# A minibinder against a cyanobacterial chemotaxis protein

The starting design was a 66-residue minibinder that laid a strand and two helices against a chemotaxis protein from Cyanophyceae, possibly a single domain of it. All structures and binding outcomes here came from computation, not experiment.

Target: MAQSSDSQLIAANTLEALILEPLLPDTRVRLLRFPLGIQDSVLLPLEQIAEILQIDVTEILPIPEMPDCILGICNWRGEMLWLLDFNNFVGYPSLLQLQPTLTAIAIIVVQINHQSIGLVVQKVNDIELHDLQQLQAVPFGLFPPDLLPLIQGILPGCSDAVLDLQAIIHCPLWKKHQERET

Starting binder: MDEELDVRLEREGDLYYLRIVLREGDRVFEARLPINPFFIDDDEEWIERLIRFIEKNVRRWFRSFR

Structure prediction before any mutation:
Amino acid sequence: MAQSSDSQLIAANTLEALILEPLLPDTRVRLLRFPLGIQDSVLLPLEQIAEILQIDVTEILPIPEMPDCILGICNWRGEMLWLLDFNNFVGYPSLLQLQPTLTAIAIIVVQINHQSIGLVVQKVNDIELHDLQQLQAVPFGLFPPDLLPLIQGILPGCSDAVLDLQAIIHCPLWKKHQERET
Amino acid sequence: MDEELDVRLEREGDLYYLRIVLREGDRVFEARLPINPFFIDDDEEWIERLIRFIEKNVRRWFRSFR
Repeated sequence: MAQSSDSQLIAANTLEALILEPLLPDTRVRLLRFPLGIQDSVLLPLEQIAEILQIDVTEILPIPEMPDCILGICNWRGEMLWLLDFNNFVGYPSLLQLQPTLTAIAIIVVQINHQSIGLVVQKVNDIELHDLQQLQAVPFGLFPPDLLPLIQGILPGCSDAVLDLQAIIHCPLWKKHQERET
Repeated sequence: MDEELDVRLEREGDLYYLRIVLREGDRVFEARLPINPFFIDDDEEWIERLIRFIEKNVRRWFRSFR
């Protein structure tokens, strides 16, 4: 009786798992939506995000001789975190141009090559579930050129881009820094 | 009253960090600033200027968290 019950329970769970797995092939991922500039909206895979936080602008230590898109550094989890004005970085008006009276900033902390960087954004919206196999090619002229290297594709039925921030290592910020050297 | 600040370039393999240690009495504030991933600069003069800037400004910055 007890031996039979344990065997039946294990077999039933295994069968249900096998049946459900073929019926639930899921390429959907969780994406964080946030605005970019005045009218655009982009999405970032949640798996690339370490944390979302808000800090007072006085917690930023501005660093001289950096590109305008680098706001400075802040303290995060006992480490120093570079803060990037993401709008400015990808070719939109800077955060301060859009919101000159801002006293607090929203930060999306991402992990790139085992290092963290803080993307400062206007705000964050909702987490959405999307099928990345349904992404479409980016139409000509839809986005600033500096955003294009970070785009995986656009969502069907709208103009919203899904980003891959692991591609940031190929962006001009690195190249502008290296050109100063050469 | 008893304030000690140490900003030192450290290297682990090919990666550079600034180690920042501020002692205020019995309290110790310590952090590392990576120099590499998006802001690699092998210009030693720039790194020295960055260290001096942090040394001059980090006490004010730490206090602004309060």

The binder's third strand made backbone hydrogen bonds to target M80 and W82. Its second helix covered the largely nonpolar target stretch from L61 to M66, while its first helix reached toward target I117 and W174.

## The rim and the strand edge

Trial 1 made the replacement R49H in the second helix, where the arginine formed a salt bridge with target E65. Predicted affinity afterward was essentially unchanged, and the starting design remained the incumbent. Histidine still lay against E65, suggesting that the charge pairing was dispensable.

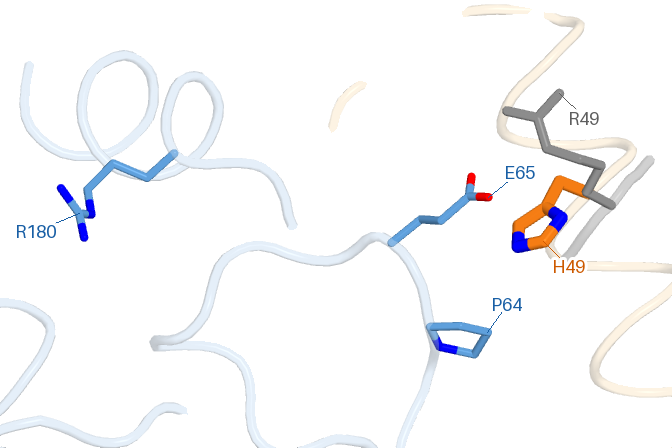
R49H beside target P64, E65 and R180, with the old side chain gray, the new one orange and target residues blue. In every panel, a dashed line is a polar contact in that particular model; some don't hold up in repeat predictions, and the text doesn't count them.

Trial 2 combined I20K and P37V, at residues resting on target M80 and Q115 respectively. With these, the modelled association seemed to deteriorate. Both new side chains only grazed the target, and binder R32 lost its backbone hydrogen bond to M80. A charge beside that methionine may have unsettled the strand pairing.

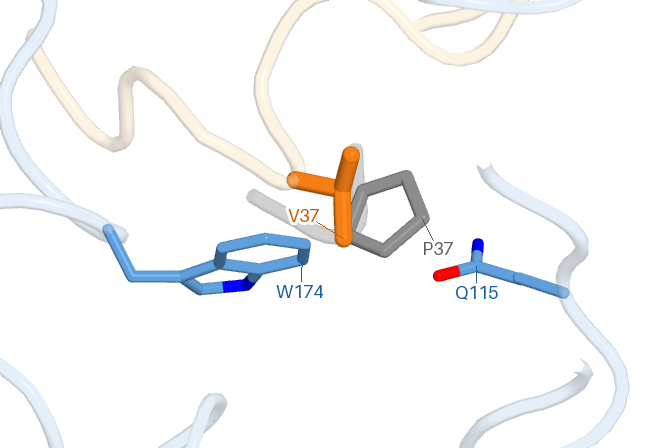
P37V beside target Q115 and W174.

Trial 3 paired L33F, on target I73, M80 and W82, with F38W, on target I117, I168, I169 and W174. When they entered the incumbent, predicted binding declined. Binder F33 kept the same partners, while W38 traded target W174 for I112 and Q115. Either larger side chain may have fitted less comfortably.

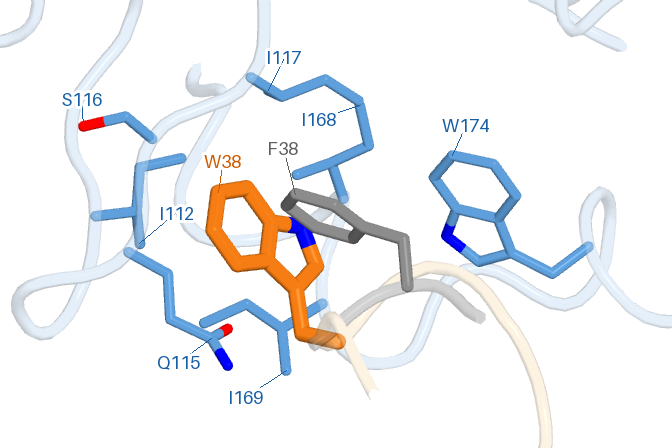
F38W among target I112, Q115, I117, I168, I169 and W174.

## The helical faces

Trial 4 introduced Y17V, F53V and S64G. The tyrosine had hydrogen-bonded to target Q115, the phenylalanine had covered target L61 through P64, and the serine had brushed target T58. Computed affinity was reduced. Binder V17 and G64 made no lasting contact, and V53 reached only P64, probably being too short to replace the ring.

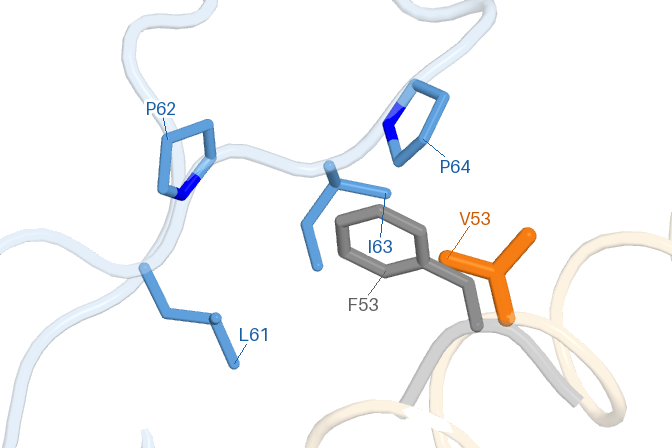
F53V over target L61, P62, I63 and P64.

Trial 5 joined F53V to F65R, removing another ring, one that lay on target E59 and N75. The association appeared to weaken in the model. The binder shifted, both new residues made only glancing contact, and binder F62 left target M80. Losing the ring at 53 was a plausible cause, though never tested alone.

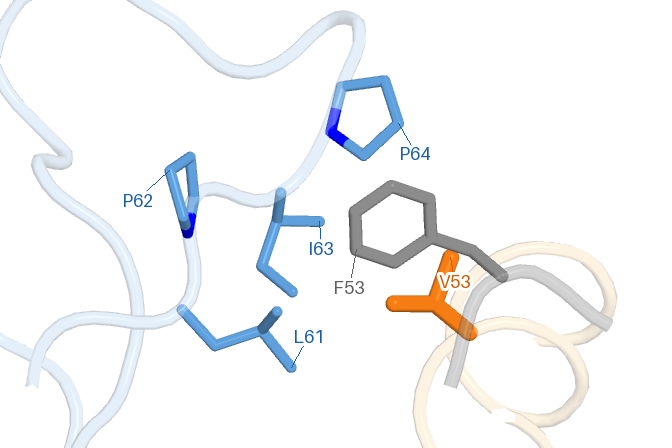
F53V against the target stretch from L61 to P64.

Trial 6 made F39M in the first helix, where phenylalanine touched target I70 and I117 and made a backbone hydrogen bond to H177. With this replacement in the incumbent, predicted binding improved, and it was carried forward. In a shifted pose, methionine settled on target W82 and W174, and binder N36 hydrogen-bonded to the backbone of target I169. A flexible nonpolar chain perhaps allowed better seating than a rigid ring.

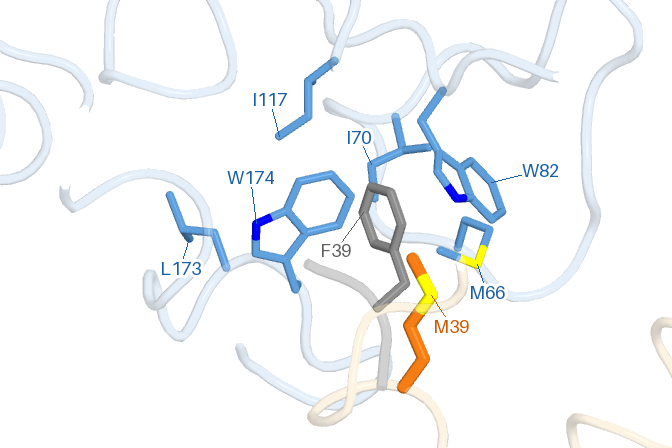
F39M among target M66, I70, W82, I117 and W174.

Trial 7 combined L33I, W61Y and F65K. Binder W61 had hydrogen-bonded to the target E59 backbone and touched target L61, I73, C74, N75 and M80; binder L33 and F65 had their original partners. Expected affinity stayed about level. Isoleucine kept the leucine's contacts, tyrosine bonded to the backbone of E59 and N75, and lysine skimmed E59. The added hydrogen bonding may have offset lost packing.

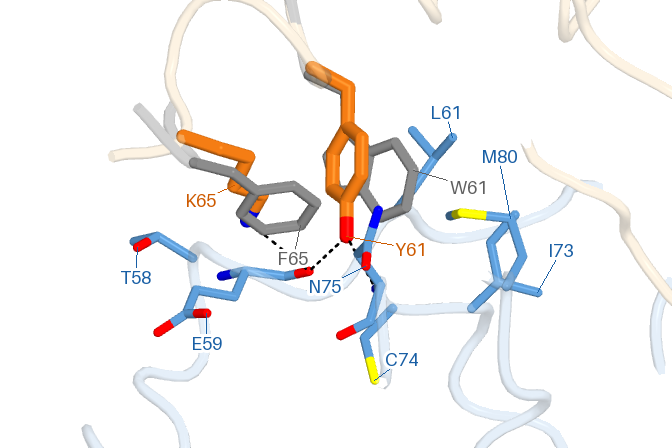
W61Y and F65K near target E59, L61, N75 and M80.

## The sheet and the contacts flanking it

Trial 8 introduced L15Y, I20F and M39Y, whose predecessors touched target Q115, M80, and W82 with W174, respectively. The computed association seemed to deteriorate. The strand positions kept their partners, but binder Y39 left both tryptophans and scarcely reached target H177. That fitted a preference for methionine at 39, without isolating it.

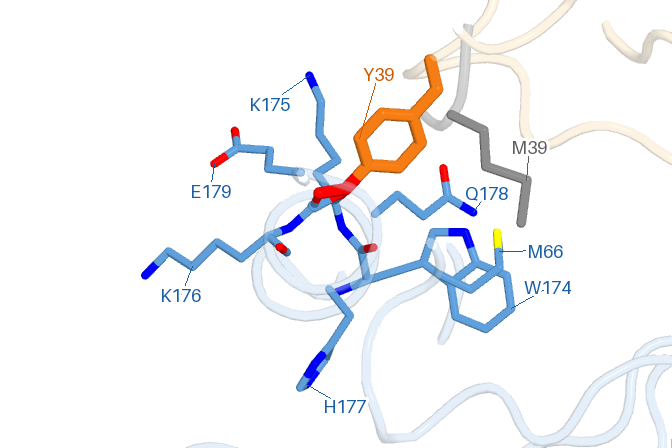
M39Y near target M66, W174 and H177.

Trial 9 paired L33I, on target I73, M80 and W82, with D42T, where aspartate lightly touched target K175, K176 and H177. Once they were introduced, predicted binding declined sharply. The pose moved, isoleucine lost I73, and threonine found no steady partner. Since L33I had been tolerated in trial 7, removing an acid near the lysines was suspect, although the combination could have been responsible.

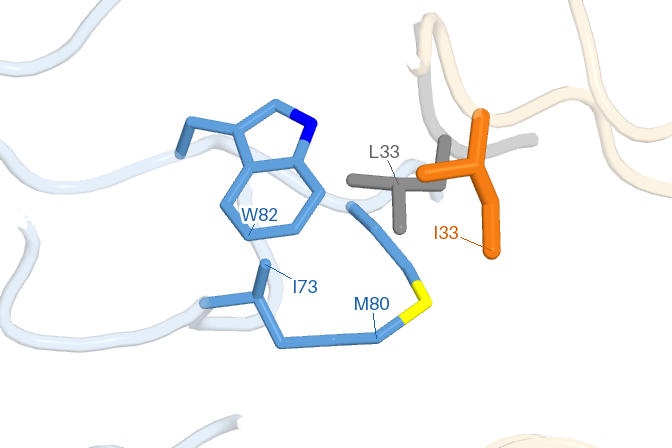
L33I against target I73, M80 and W82.

Trial 10 made F65V alone, taking the ring off target E59 and N75. Modelled affinity was about the same. Valine made no persistent contact, so the ring apparently contributed little, although a new salt bridge from binder D43 to target K176 may have compensated.

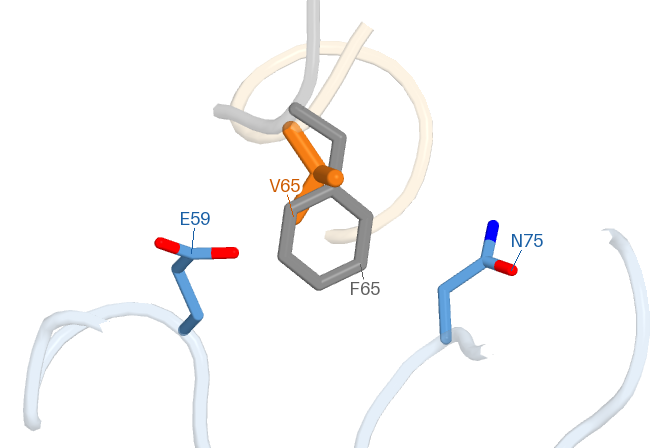
F65V beside target E59 and N75.

Trial 11 combined A31W, D42E and W46I. The alanine had sat on target M80, the aspartate near target K175 through H177, and the tryptophan on target E65, M66 and K176. With these, the predicted association weakened. Binder W31 added target E79, but E42 lost contact and I46 merely brushed E65. Uncovering M66 may have outweighed any gain on the strand.

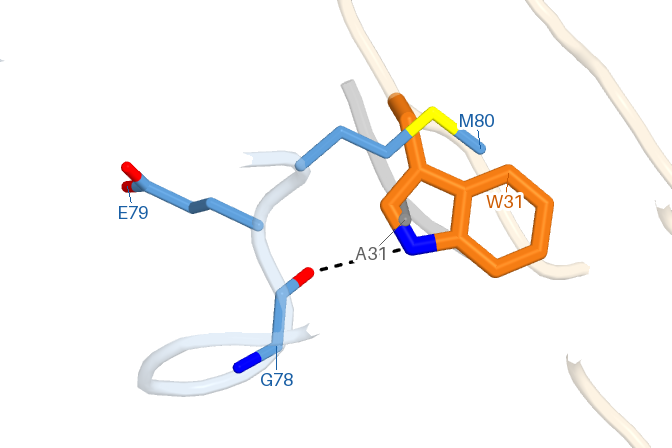
A31W beside target G78, E79 and M80.

## The aromatic side chains and their neighbours

Trial 12 introduced R32H, W46F and F53K, at the backbone link to target M80 and the rings covering target L61 through M66. Predicted binding fell steeply, and the binder could not be placed reliably, so no new contacts could be read. Putting a charge over the nonpolar patch was one plausible cause.

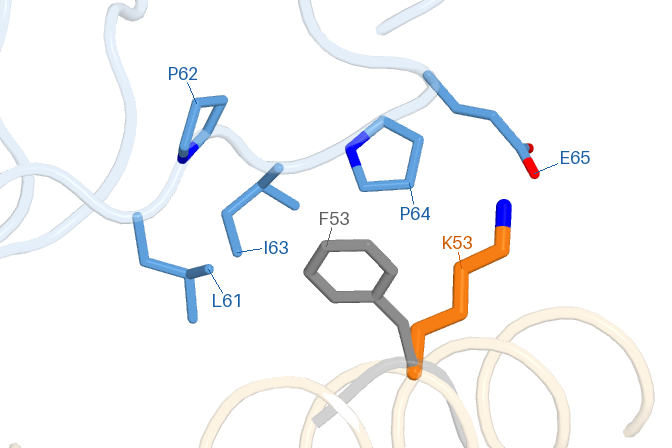
F53K, laid onto the earlier design's pose, beside target L61 through E65.

Trial 13 paired N36F with W61F. The asparagine had bonded to target I169 and touched W174; the tryptophan had bonded to target E59 and lain between target L61 and M80. Computed affinity hardly changed. Binder F36 found target W82, Q115 and I117, while F61 kept target L61, I73 and M80. New nonpolar contact possibly balanced the lost hydrogen bonds.

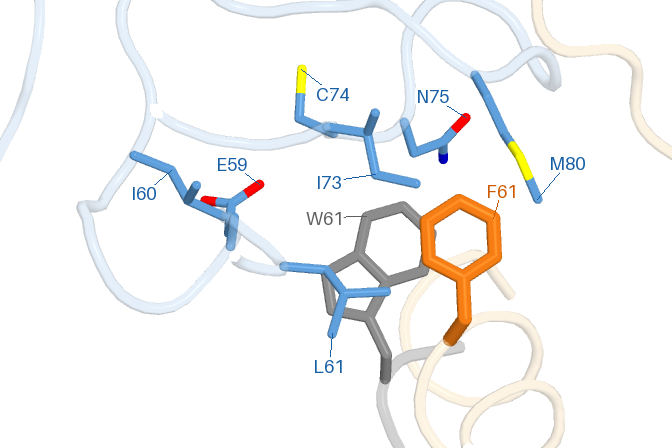
W61F among target E59, L61, I73 and M80.

Trial 14 made L15N, on target Q115, and F38S, on target H170, C171, W174 and K175. The modelled association seemed to improve, and both joined M39 in the incumbent. Asparagine hydrogen-bonded to Q115, while serine only grazed W174. An amide may suit that glutamine better than leucine did, but the contacts did not explain why shedding so much packing was tolerated.

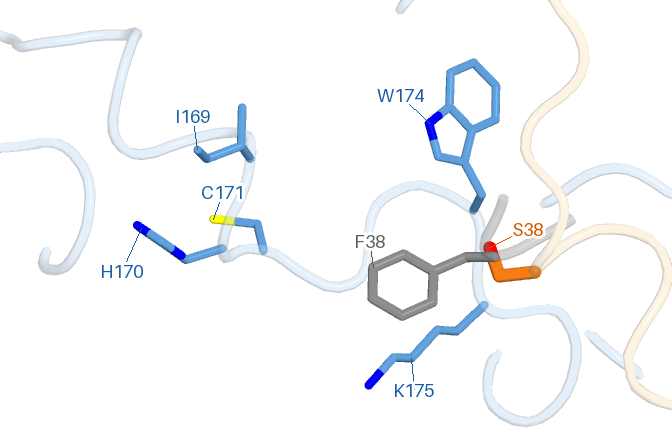
F38S near target H170, C171, W174 and K175.

Trial 15 combined F53Y, W61L and F65M. Binder F53 had covered target L61 through P64, W61 had bonded to target E59 beside M80, and F65 had touched E59. When these entered the incumbent, predicted binding improved, and all were kept. Tyrosine preserved the ring's contacts and added a hydrogen bond to the target P62 backbone. Leucine nestled among target L61, I73, C74 and M80, with a backbone hydrogen bond to N75, while methionine had no stable partner. The pose shifted, bringing binder N57, V58 and R60 onto the target. The smaller residue at 61 perhaps let the helix approach more closely, though no replacement was isolated.

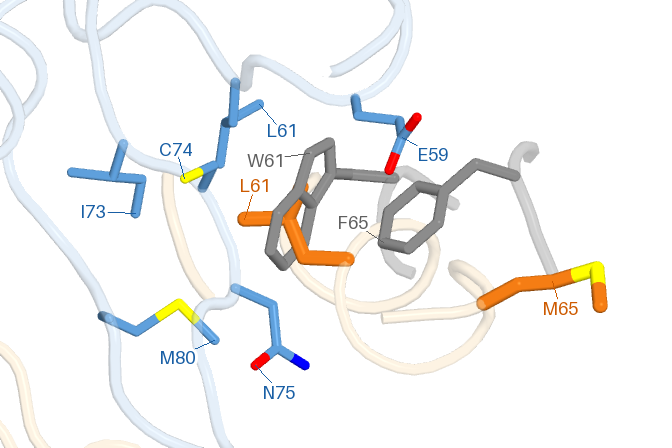
W61L and F65M near target E59, L61, I73, N75 and M80, with the old binder laid onto the new pose.

Trial 16 made M39T and W46Q, where both old residues now rested on target M66 and the tryptophan also on E65. Expected affinity was greatly reduced. Both new side chains hydrogen-bonded to E65 and left M66, the binder moved, and its R32 lost the backbone bond to target M80. Polar contacts were probably a poor exchange for burying the methionine.

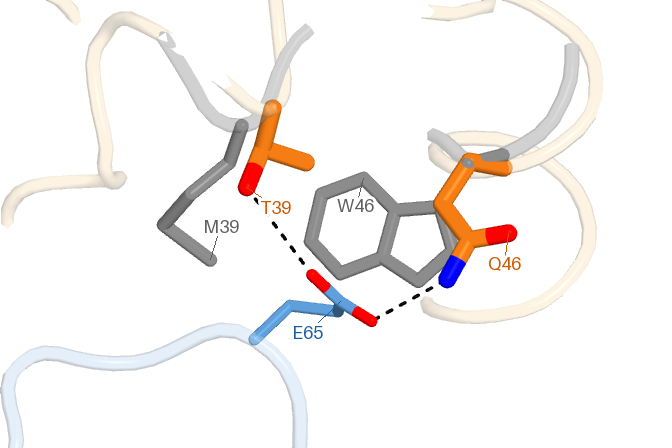
W46Q and M39T beside target E65, with the old binder laid onto the new pose.

## The interface as a whole

The best design came from trial 15 and carried L15N, F38S, F39M, F53Y, W61L and F65M. Its interface was confidently modelled, and its predicted binding was far better than the starting design's.

Final binder: MDEELDVRLEREGDNYYLRIVLREGDRVFEARLPINPSMIDDDEEWIERLIRYIEKNVRRLFRSMR

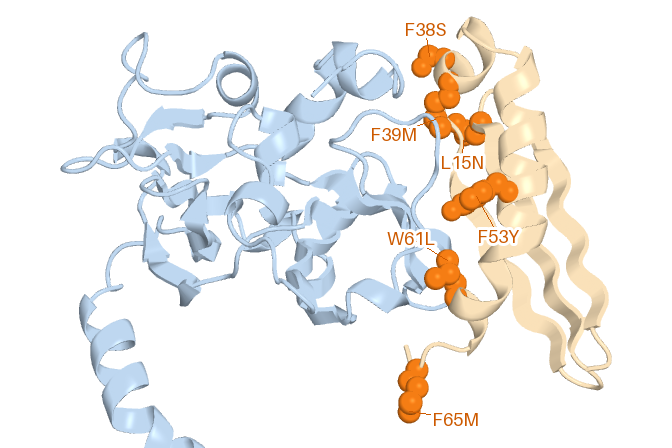
The final complex, with the target pale blue, the binder pale orange and side chains differing from the start as orange spheres.

The predictions favored a binder whose R32 and P34 made backbone hydrogen bonds to target M80 and W82, with modest nonpolar side chains at binder positions 31 and 33. They favored an aromatic ring at binder 53 over target L61 through P64, and methionine at 39 with tryptophan at 46 around target M66. Binder position 61 suited a hydrophobic side chain, not necessarily aromatic, whereas 49 and 65 were permissive, and small polar residues were accepted together at 15 and 38. The changes to avoid, judging from combined replacements, were shrinking 46 or 53, placing lysine at 20 or 53, and exchanging the nonpolar cover of target M66 for hydrogen bonds to its neighbour E65.